Q: The target is a Fis family transcriptional regulator from Lachnospiraceae, and the sequence may be one domain of it. The starting binder is a 73-residue minibinder. Where on the target does it sit?
Target sequence: MKGKHRVIVSTKRLKYDFEIRRNITIIQGDSATGKTTLVDMIREAVNNPSGASVDLVCDKKCFVLDGTLWKEQLAAVSDSIVFIDEGNEFIKTIEFSKFIQNTDNYYVIVTRESLPALPYSVEEIYGIKTSGKYGRLEQKFNEFYRI
Starting binder sequence: QQEEREWLRQQMERLLRYYLFLQEKLVFFQFWLEEAERSGNRNAEEYKEFVEEAKERMEEVQRAYEELQRRLQ

Structure prediction before any mutation:
């Protein structure tokens, strides 16, 4: 599944602005530098849309998938961008990999795990780079051999 | 001199781990591609593209590893 969907999520102190190009996007890196901010910001925006603390701009519905009832949650979600944070063991399973191949969602998975079973492009592995109050995605596939 | 050699060895180990990851990923892609083709899943063409991307990356990693190996001798 291929398409360009821009995601802008921001508070007064931090703004993420990035583009999703494929159905699976892997984000590795420092979202855990004491605080996981990207997925937490998405969750706050989705769970409290009338609040003023987090702004979310996207042409797709966003959903945060989490916990042991992941399959039941996904059964109710379509044509959406699904964010999955670290600590969700289900992302490592063949069952999950097979299930999402038959869905119409985009997946953004924040993890330090390699996840070889998921059918993502090796070109869709990113880190988060922050500069001042801005966060952006930067491809990581070259960091292992660009020396 | 000693510090540079240790750094080179660390980078070579990182490259080897990445190469092994790419091998494992290709094994899984073989399964997913076969399933997608059998079931007529539209992902089959994308999975073929992803397989070629991973193969190219393995070649790049191998060349980088060989270059570091030459620097270490």
């Amino acid at each position: 599944m291929k398409g360009k969907h821009r995601v802008i999520v921001s508070t007064k102190r931090l703004k993420y602005d990035f583009e999703i190009r494929r159905n699976i996007t892997i984000i590795q890196g420092d979202s855990a530098t004491g605080k996981t901010t990207l997925v937490d910001m998405i969750r706050e925006a989705v769970n409290n849309p009338s609040g003023a603390s987090v702004d979310l701009v996207c042409d797709k519905k966003c959903f945060v998938l989490d916990g042991t009832l992941w399959k039941e949650q996904l059964a109710a979600v379509s044509d959406s961008i699904v964010f999955i944070d670290e600590g969700n063991e289900f992302i490592k399973t063949i069952e999950f990999s097979k299930f999402i191949q038959n869905t119409d969602n985009y997946y953004v998975i924040v993890t330090r795990e390699s996840l070889p079973a998921l059918p993502y492009s090796v070109e869709e592995i990113y880190g988060i780079k922050t500069s001042g109050k801005y966060g952006r995605l930067e491809q990581k596939f070259n960091e292992f051999y660009r020396i | 001199q000693q510090e540079e050699r240790e750094w080179l060895r660390q980078q070579m180990e990182r490259l080897l781990r990445y190469y092994l990851f790419l091998q494992e990923k290709l094994v899984f892609f073989q399964f997913w591609l076969e399933e997608a083709e059998r079931s007529g899943n539209r992902n089959a063409e994308e999975y073929k593209e992803f397989v070629e991307e991973a193969k190219e990356r393995m070649e790049e990693v191998q060349r980088a590893y060989e270059e570091l190996q030459r620097r270490l001798q």

A: The site combines the target's helical residues I94 to N102 and F141 to Y145 with a long loop, S114 to E123, and reaches M1, K2, R22 and N23. It offers greasy and aromatic surface (P116, Y120, F144, Y145), exposed loop backbone, and charges of both signs, such as R22 and K98 against E123 and E143. The binder lays two helices across it. Every structure and every binding outcome discussed here is computed; none has been measured in a laboratory.

Q: Take E35Y/E53Q first. What do those two residues do in the parent?

A: On the binder's first helix, E35 forms a salt bridge with the target's K98. On the second, E53 hydrogen-bonds to the target's S121 and packs against its E123. The variant is a far poorer predicted binder than the parent, which stays as it is. Y35 only grazes K98, Q101 and N102, and Q53 makes just slight contact with R22, S121 and E123. The likely reason is the loss of two charged, polar anchors, though the pair can't be separated here.

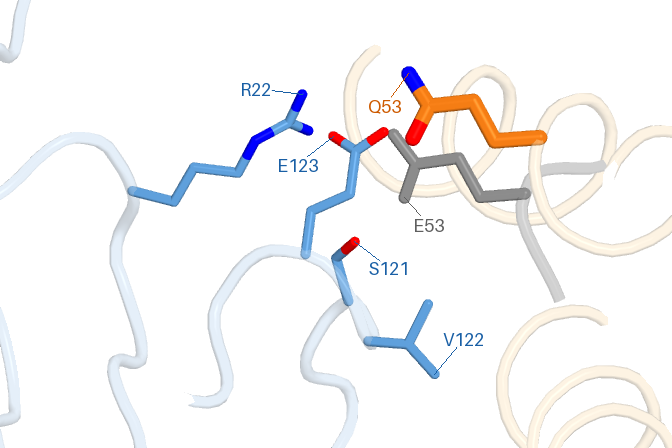
Close-up of E53Q, with the old side chain in gray, the new one in orange and the target's R22, S121, V122 and E123 in blue. Here and below, any dashes link polar atoms that lie close in one sampled model; the text goes by what most predictions agree on, which may be fewer bonds.

Q: What if position 53 gets a large aromatic instead, in E49D/E53Y?

A: The binder's E49 sits one helical turn before E53 and forms a salt bridge with the target's R22; E53 has the S121 and E123 contacts just described. This variant, too, is a far poorer predicted binder, and the parent is unchanged. D49 has no lasting contact with the target, plausibly because aspartate is shorter than glutamate. Y53 packs on V122 and E123 but loses the hydrogen bond to S121. The binder's R57 also drops its salt bridge with E123, so the damage spreads beyond the two changes.

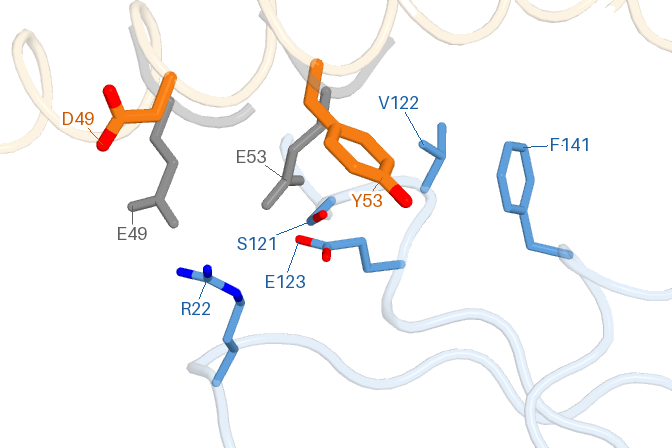
Close-up of E49D and E53Y, showing the target's R22, S121, V122, E123 and F141.

Q: And F50I/E53Y, which keeps E49?

A: The binder's F50 lies against the target's R22, P119, Y120 and S121, next to E53's contacts. The variant is a far poorer predicted binder than the parent, which is kept. The model can't place this complex with confidence, so there are no new contacts to interpret. One plausible factor is that isoleucine is smaller than phenylalanine and lacks its aromatic ring, but E53Y is present as well.

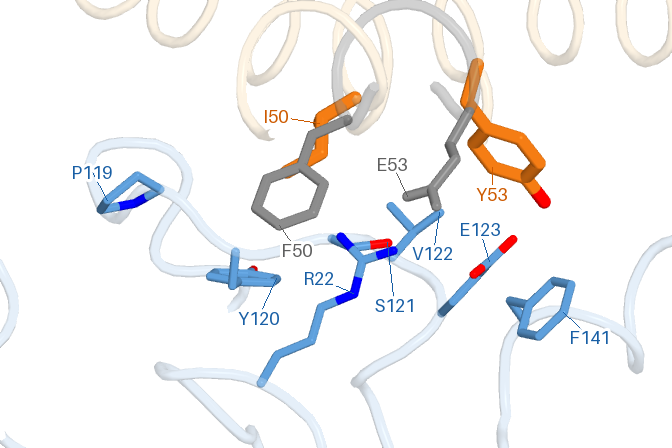
Close-up of F50I and E53Y, with the target's R22, P119, Y120, S121, V122, E123 and F141 drawn.

Q: Next is R57H/L68I. R57 looks useful already, doesn't it?

A: It does: the binder's R57 forms a salt bridge with the target's E123 and packs on F141 and Y145, while L68, near the end of the same helix, packs on I147. Even so, the variant is a better predicted binder and becomes the new parent. H57 packs on V122, E123 and F141, hydrogen-bonds to E123 and Y145, and its own backbone also bonds to Y145. I68 still packs on I147. Histidine, both aromatic and polar, may suit this mixed patch, though L68I could contribute.

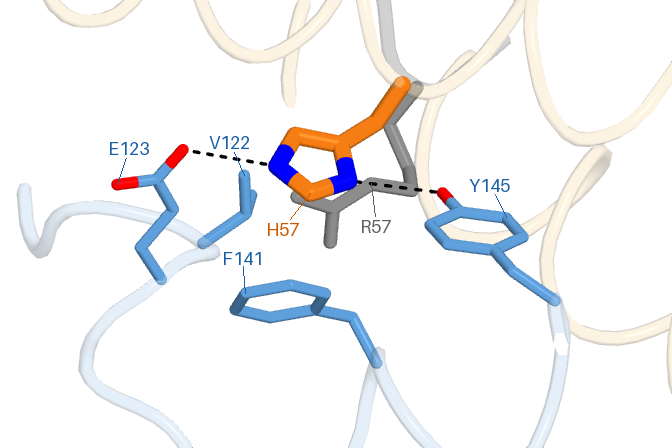
Close-up of R57H beside the target's V122, E123, F141 and Y145.

Q: Now E24L/H57R, which puts arginine back at 57. What happens?

A: In the parent, the binder's E24 packs on the target's P116 from the first helix, and H57 has the contacts just listed. The variant is a poorer predicted binder, so H57 and E24 stay. L24 still packs on P116. R57 regains the salt bridge with E123 and touches F141 and Y145, but the packing on V122 is gone, and the binder's R14 loses its salt bridge with E143. This fits a preference for histidine at 57, but E24L muddies the comparison.

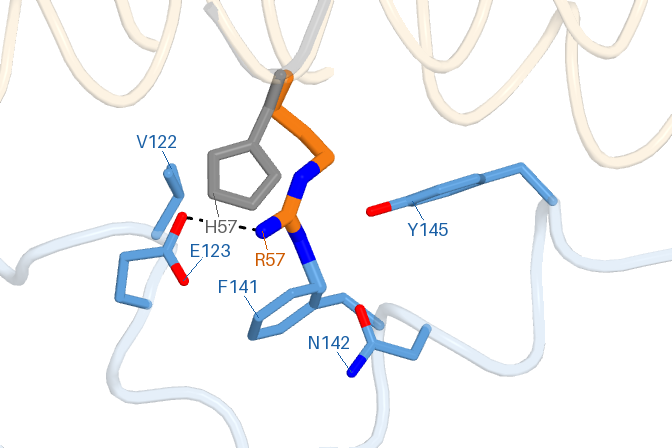
Close-up of H57R, with the target's V122, E123, F141, N142 and Y145.

Q: What about W7R/E60R, two arginines at once?

A: The binder's W7, near the start of the first helix, has no steady contact with the target in the parent; E60, on the second helix, packs on Y145. The variant is a better predicted binder and is the parent from here on. R7 only skims R146 and I147, and R60 packs on Y145 as E60 did. The clearer shift is at the binder's Q11, whose side chain now hydrogen-bonds to the backbone of E143 and F144, while R14 gives up its salt bridge with E143. The direct contacts of the two changes don't explain the gain, and neither change can be credited alone.

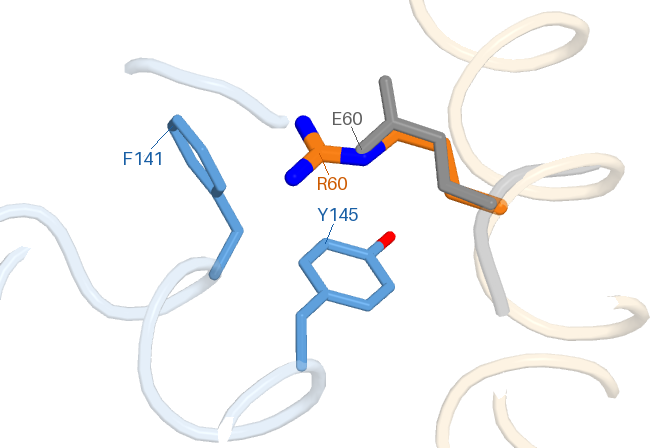
Close-up of E60R next to the target's F141 and Y145.

Q: Would a bigger ring help in R7K/F21W?

A: R7 touches the target only lightly, while the binder's F21 packs on the target's P116, Y120 and I125. The variant is a poorer predicted binder, and the parent stands. K7 has no steady contact. W21 packs on Y120, V122 and I125 but no longer on P116, and the binder's K25 loses its hydrogen bond to the backbone of Y120. Tryptophan may simply be too large here, disturbing its neighbours.

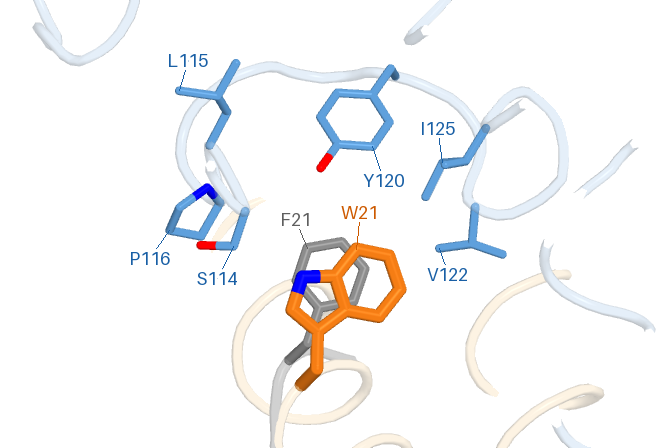
Close-up of F21W among the target's S114, L115, P116, Y120, V122 and I125.

Q: Then K25L/F29N: one residue turns greasy, the other polar. What did they do before?

A: The binder's K25 packs on the target's P116, Y120 and V122 and hydrogen-bonds to the backbone of L118 and Y120; F29, one turn further along, packs on P119. The variant is a better predicted binder and becomes the parent. L25 keeps all the packing but loses the hydrogen bonds, while N29 gains one to the backbone of Y120. Asparagine's polar side chain plausibly suits exposed loop backbone. Nearby, the binder's W32 now packs on P119 and E49 adds a salt bridge with K2, though E35 loses its own with K98.

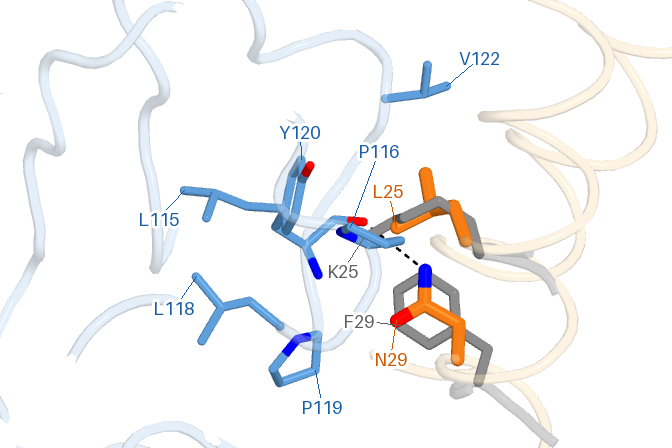
Close-up of K25L and F29N against the target's L115, P116, L118, P119, Y120 and V122.

Q: Does F28W/E35F add anything?

A: The binder's F28 packs on the target's I94, P116 and A117, and E35 now only brushes K98. The variant is about as good a predicted binder as the parent, which is retained. W28 packs on the same three residues, and F35 packs on K98. One aromatic replacing another at 28 probably changes little, and the extra contact at 35 brings no visible benefit.

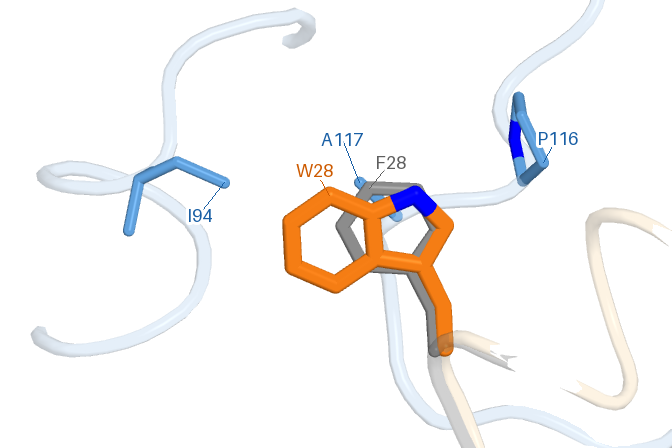
Close-up of F28W with the target's I94, P116 and A117.

Q: How does E53W/I68P fare?

A: In this parent, the binder's E53 forms a salt bridge with the target's R22 and hydrogen-bonds to S121, despite sitting near the like-charged E123. I68 packs on I147. The variant is a far poorer predicted binder, and the parent remains. With no reliable modelled pose, its contacts can't be read. Proline tends to disrupt helices, and tryptophan can't replace glutamate's charge; either could be responsible.

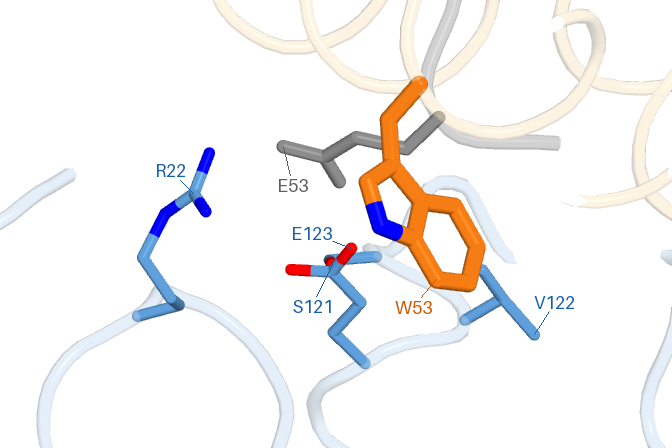
Close-up of E53W, with the variant laid onto the earlier design's pose and the target's R22, S121, V122 and E123 shown.

Q: And E46Q/F50N, which makes two neighbouring contacts neutral and polar?

A: The binder's E46 forms a salt bridge with the target's R22, packs on M1 and hydrogen-bonds to its backbone. F50 packs on N23, P119, Y120 and S121. The variant is a poorer predicted binder, so both residues stay. Q46 barely reaches M1, K2 and R22. N50 hydrogen-bonds to the backbone of P119 and still packs on Y120 and S121, but it offers less greasy surface than phenylalanine. Lost charge at 46 and lost bulk at 50 are both plausible causes.

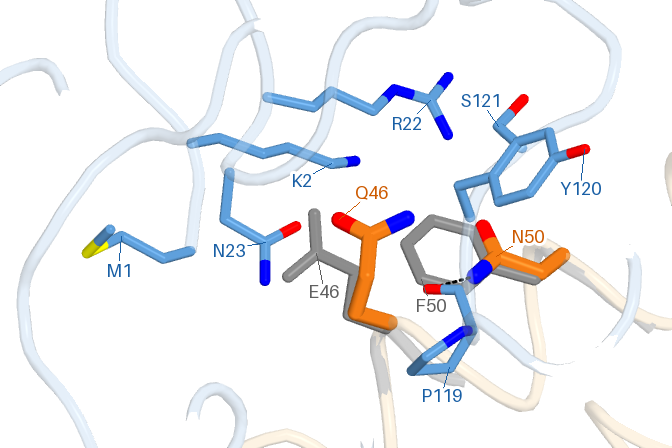
Close-up of E46Q and F50N near the target's M1, K2, R22, N23, P119, Y120 and S121.

Q: What does Q11E/Y47K do?

A: The side chain of the binder's Q11 hydrogen-bonds to the backbone of the target's E143 and F144, while Y47 hydrogen-bonds to Q101 and packs on Q101 and P119. The variant is level with the parent as a predicted binder, and the parent is kept. E11 has only faint contact with E143 and F144, and K47 keeps just the hydrogen bond to Q101. New contacts elsewhere, including a salt bridge between the binder's R14 and the target's E143, may make up for the losses.

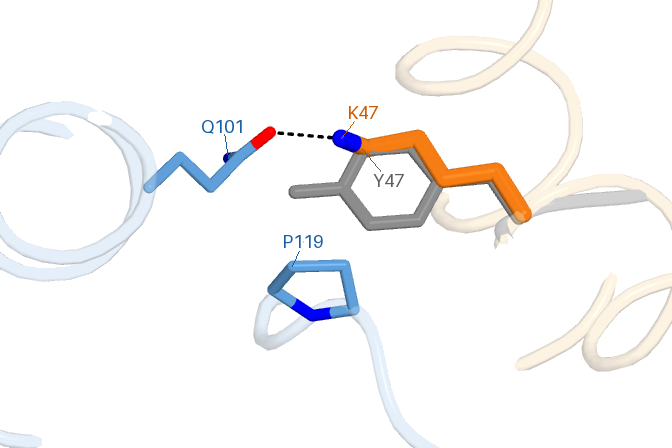
Close-up of Y47K at the target's Q101 and P119.

Q: R7K/I68V looks conservative. Is it neutral?

A: The binder's R7 lightly touches the target's I147, and I68 packs on it. As a predicted binder the variant is much the same as the parent, which doesn't change. K7 makes no steady contact; V68 still packs on I147. Both changes preserve the character of the side chain, positive at 7 and greasy at 68, which probably explains the small effect. It also suggests that F21W, rather than R7K, caused most of the earlier drop, though the parent was different then.

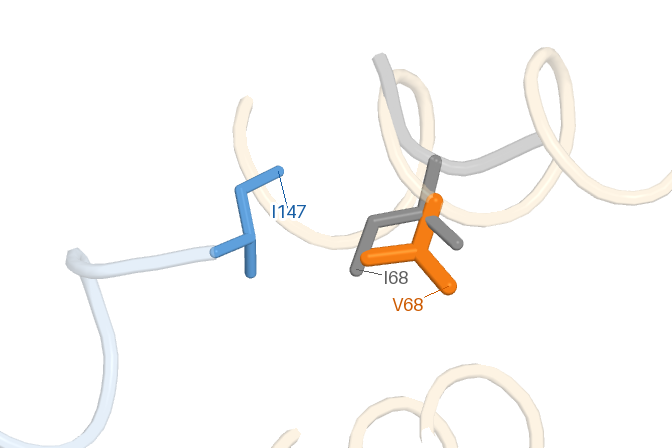
Close-up of I68V at the target's I147.

Q: What about L25M/E46K?

A: The binder's L25 packs on the target's P116, Y120 and V122, and E46 holds M1 and R22. The variant is a poorer predicted binder, leaving the parent in place. M25 loses P116. K46 hydrogen-bonds to N23 but gives up the M1 and R22 contacts, and the binder's E49 loses its salt bridge with K2. A positive charge is probably unwelcome near the target's R22 and K2.

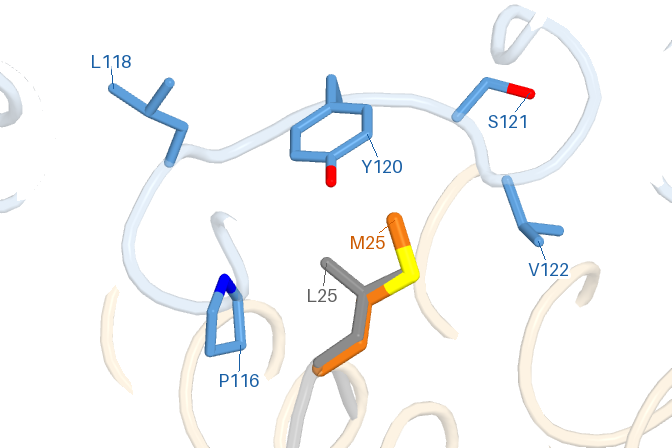
Close-up of L25M with the target's P116, L118, Y120, S121 and V122.

Q: Does L25Y/E46M, at the same two positions, behave the same way?

A: The old contacts are those of L25 and E46 just described. This variant is on a par with the parent as a predicted binder, and the parent is retained. Y25 keeps all three packing contacts and hydrogen-bonds to the backbone of Y120. M46 loses the salt bridge but packs on M1 and N23. Greasy contact with M1 may partly stand in for the lost charge.

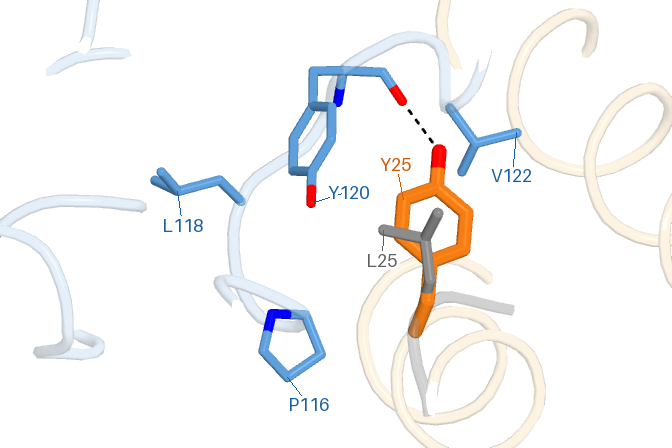
Close-up of L25Y by the target's P116, L118, Y120 and V122.

Q: And L25K/R71Q, which restores the original lysine at 25?

A: L25 packs as before, and the binder's R71, near the end of the second helix, packs on the target's I147. The variant is roughly equal to the parent as a predicted binder and does not replace it. K25 packs on P116, Y120 and V122 and hydrogen-bonds to the backbone of P116 and L118; Q71 has no steady contact. Lysine's long chain can apparently do both jobs. That hints that F29N mattered more than K25L in their shared gain, though R71Q leaves some doubt.

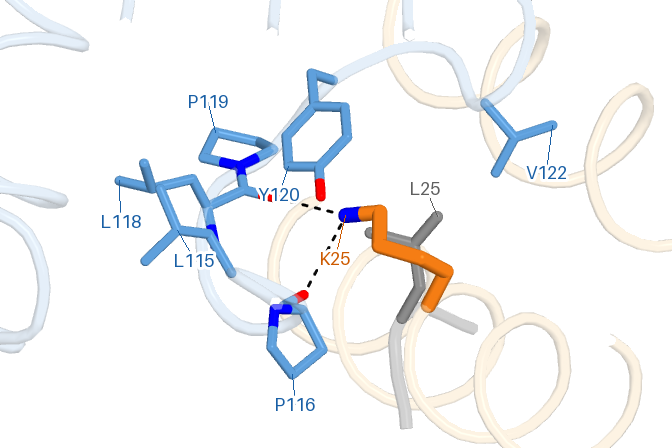
Close-up of L25K with the target's L115, P116, L118, P119, Y120 and V122.

Q: Which design is the best overall, and how does it compare with the start?

A: It is the parent that took in K25L/F29N, carrying W7R, K25L, F29N, R57H, E60R and L68I together. It is a far better predicted binder than the starting design, with a confidently modelled interface.
Best design sequence: QQEERERLRQQMERLLRYYLFLQELLVFNQFWLEEAERSGNRNAEEYKEFVEEAKEHMERVQRAYEEIQRRLQ

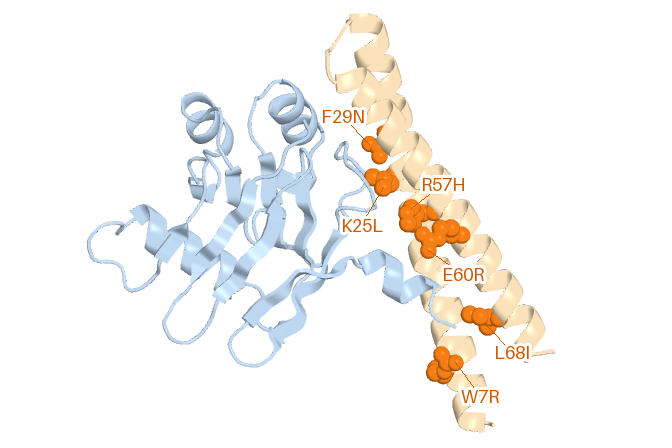
The whole final complex, with the target in pale blue, the binder in pale orange and the side chains that differ from the start as orange spheres.

Q: So what does this target want from a binder?

A: The predictions most consistently favor glutamate at 53, facing the target's S121 and R22: glutamine, tyrosine and tryptophan all come with large losses, though always alongside another change. They favor a large aromatic at 50 against P119 and Y120, since isoleucine and asparagine both accompany losses. Phenylalanine looks better than tryptophan at 21, while either seems to serve at 28.

Histidine at 57 is favored over arginine near E123, F141 and Y145, and asparagine at 29 suits the loop backbone at Y120; both conclusions rest on paired changes. At 46, glutamate or methionine can hold M1, while lysine is best avoided near R22 and K2. Position 25 accepts leucine, tyrosine or lysine, provided the side chain still packs on P116, Y120 and V122.

At 68, a greasy residue that suits a helix is favored against I147, and proline is a risk. Positions 11, 47 and 71 look more forgiving. The broader lesson is that a new contact is not enough: what it displaces, and how its neighbours respond, counts as well.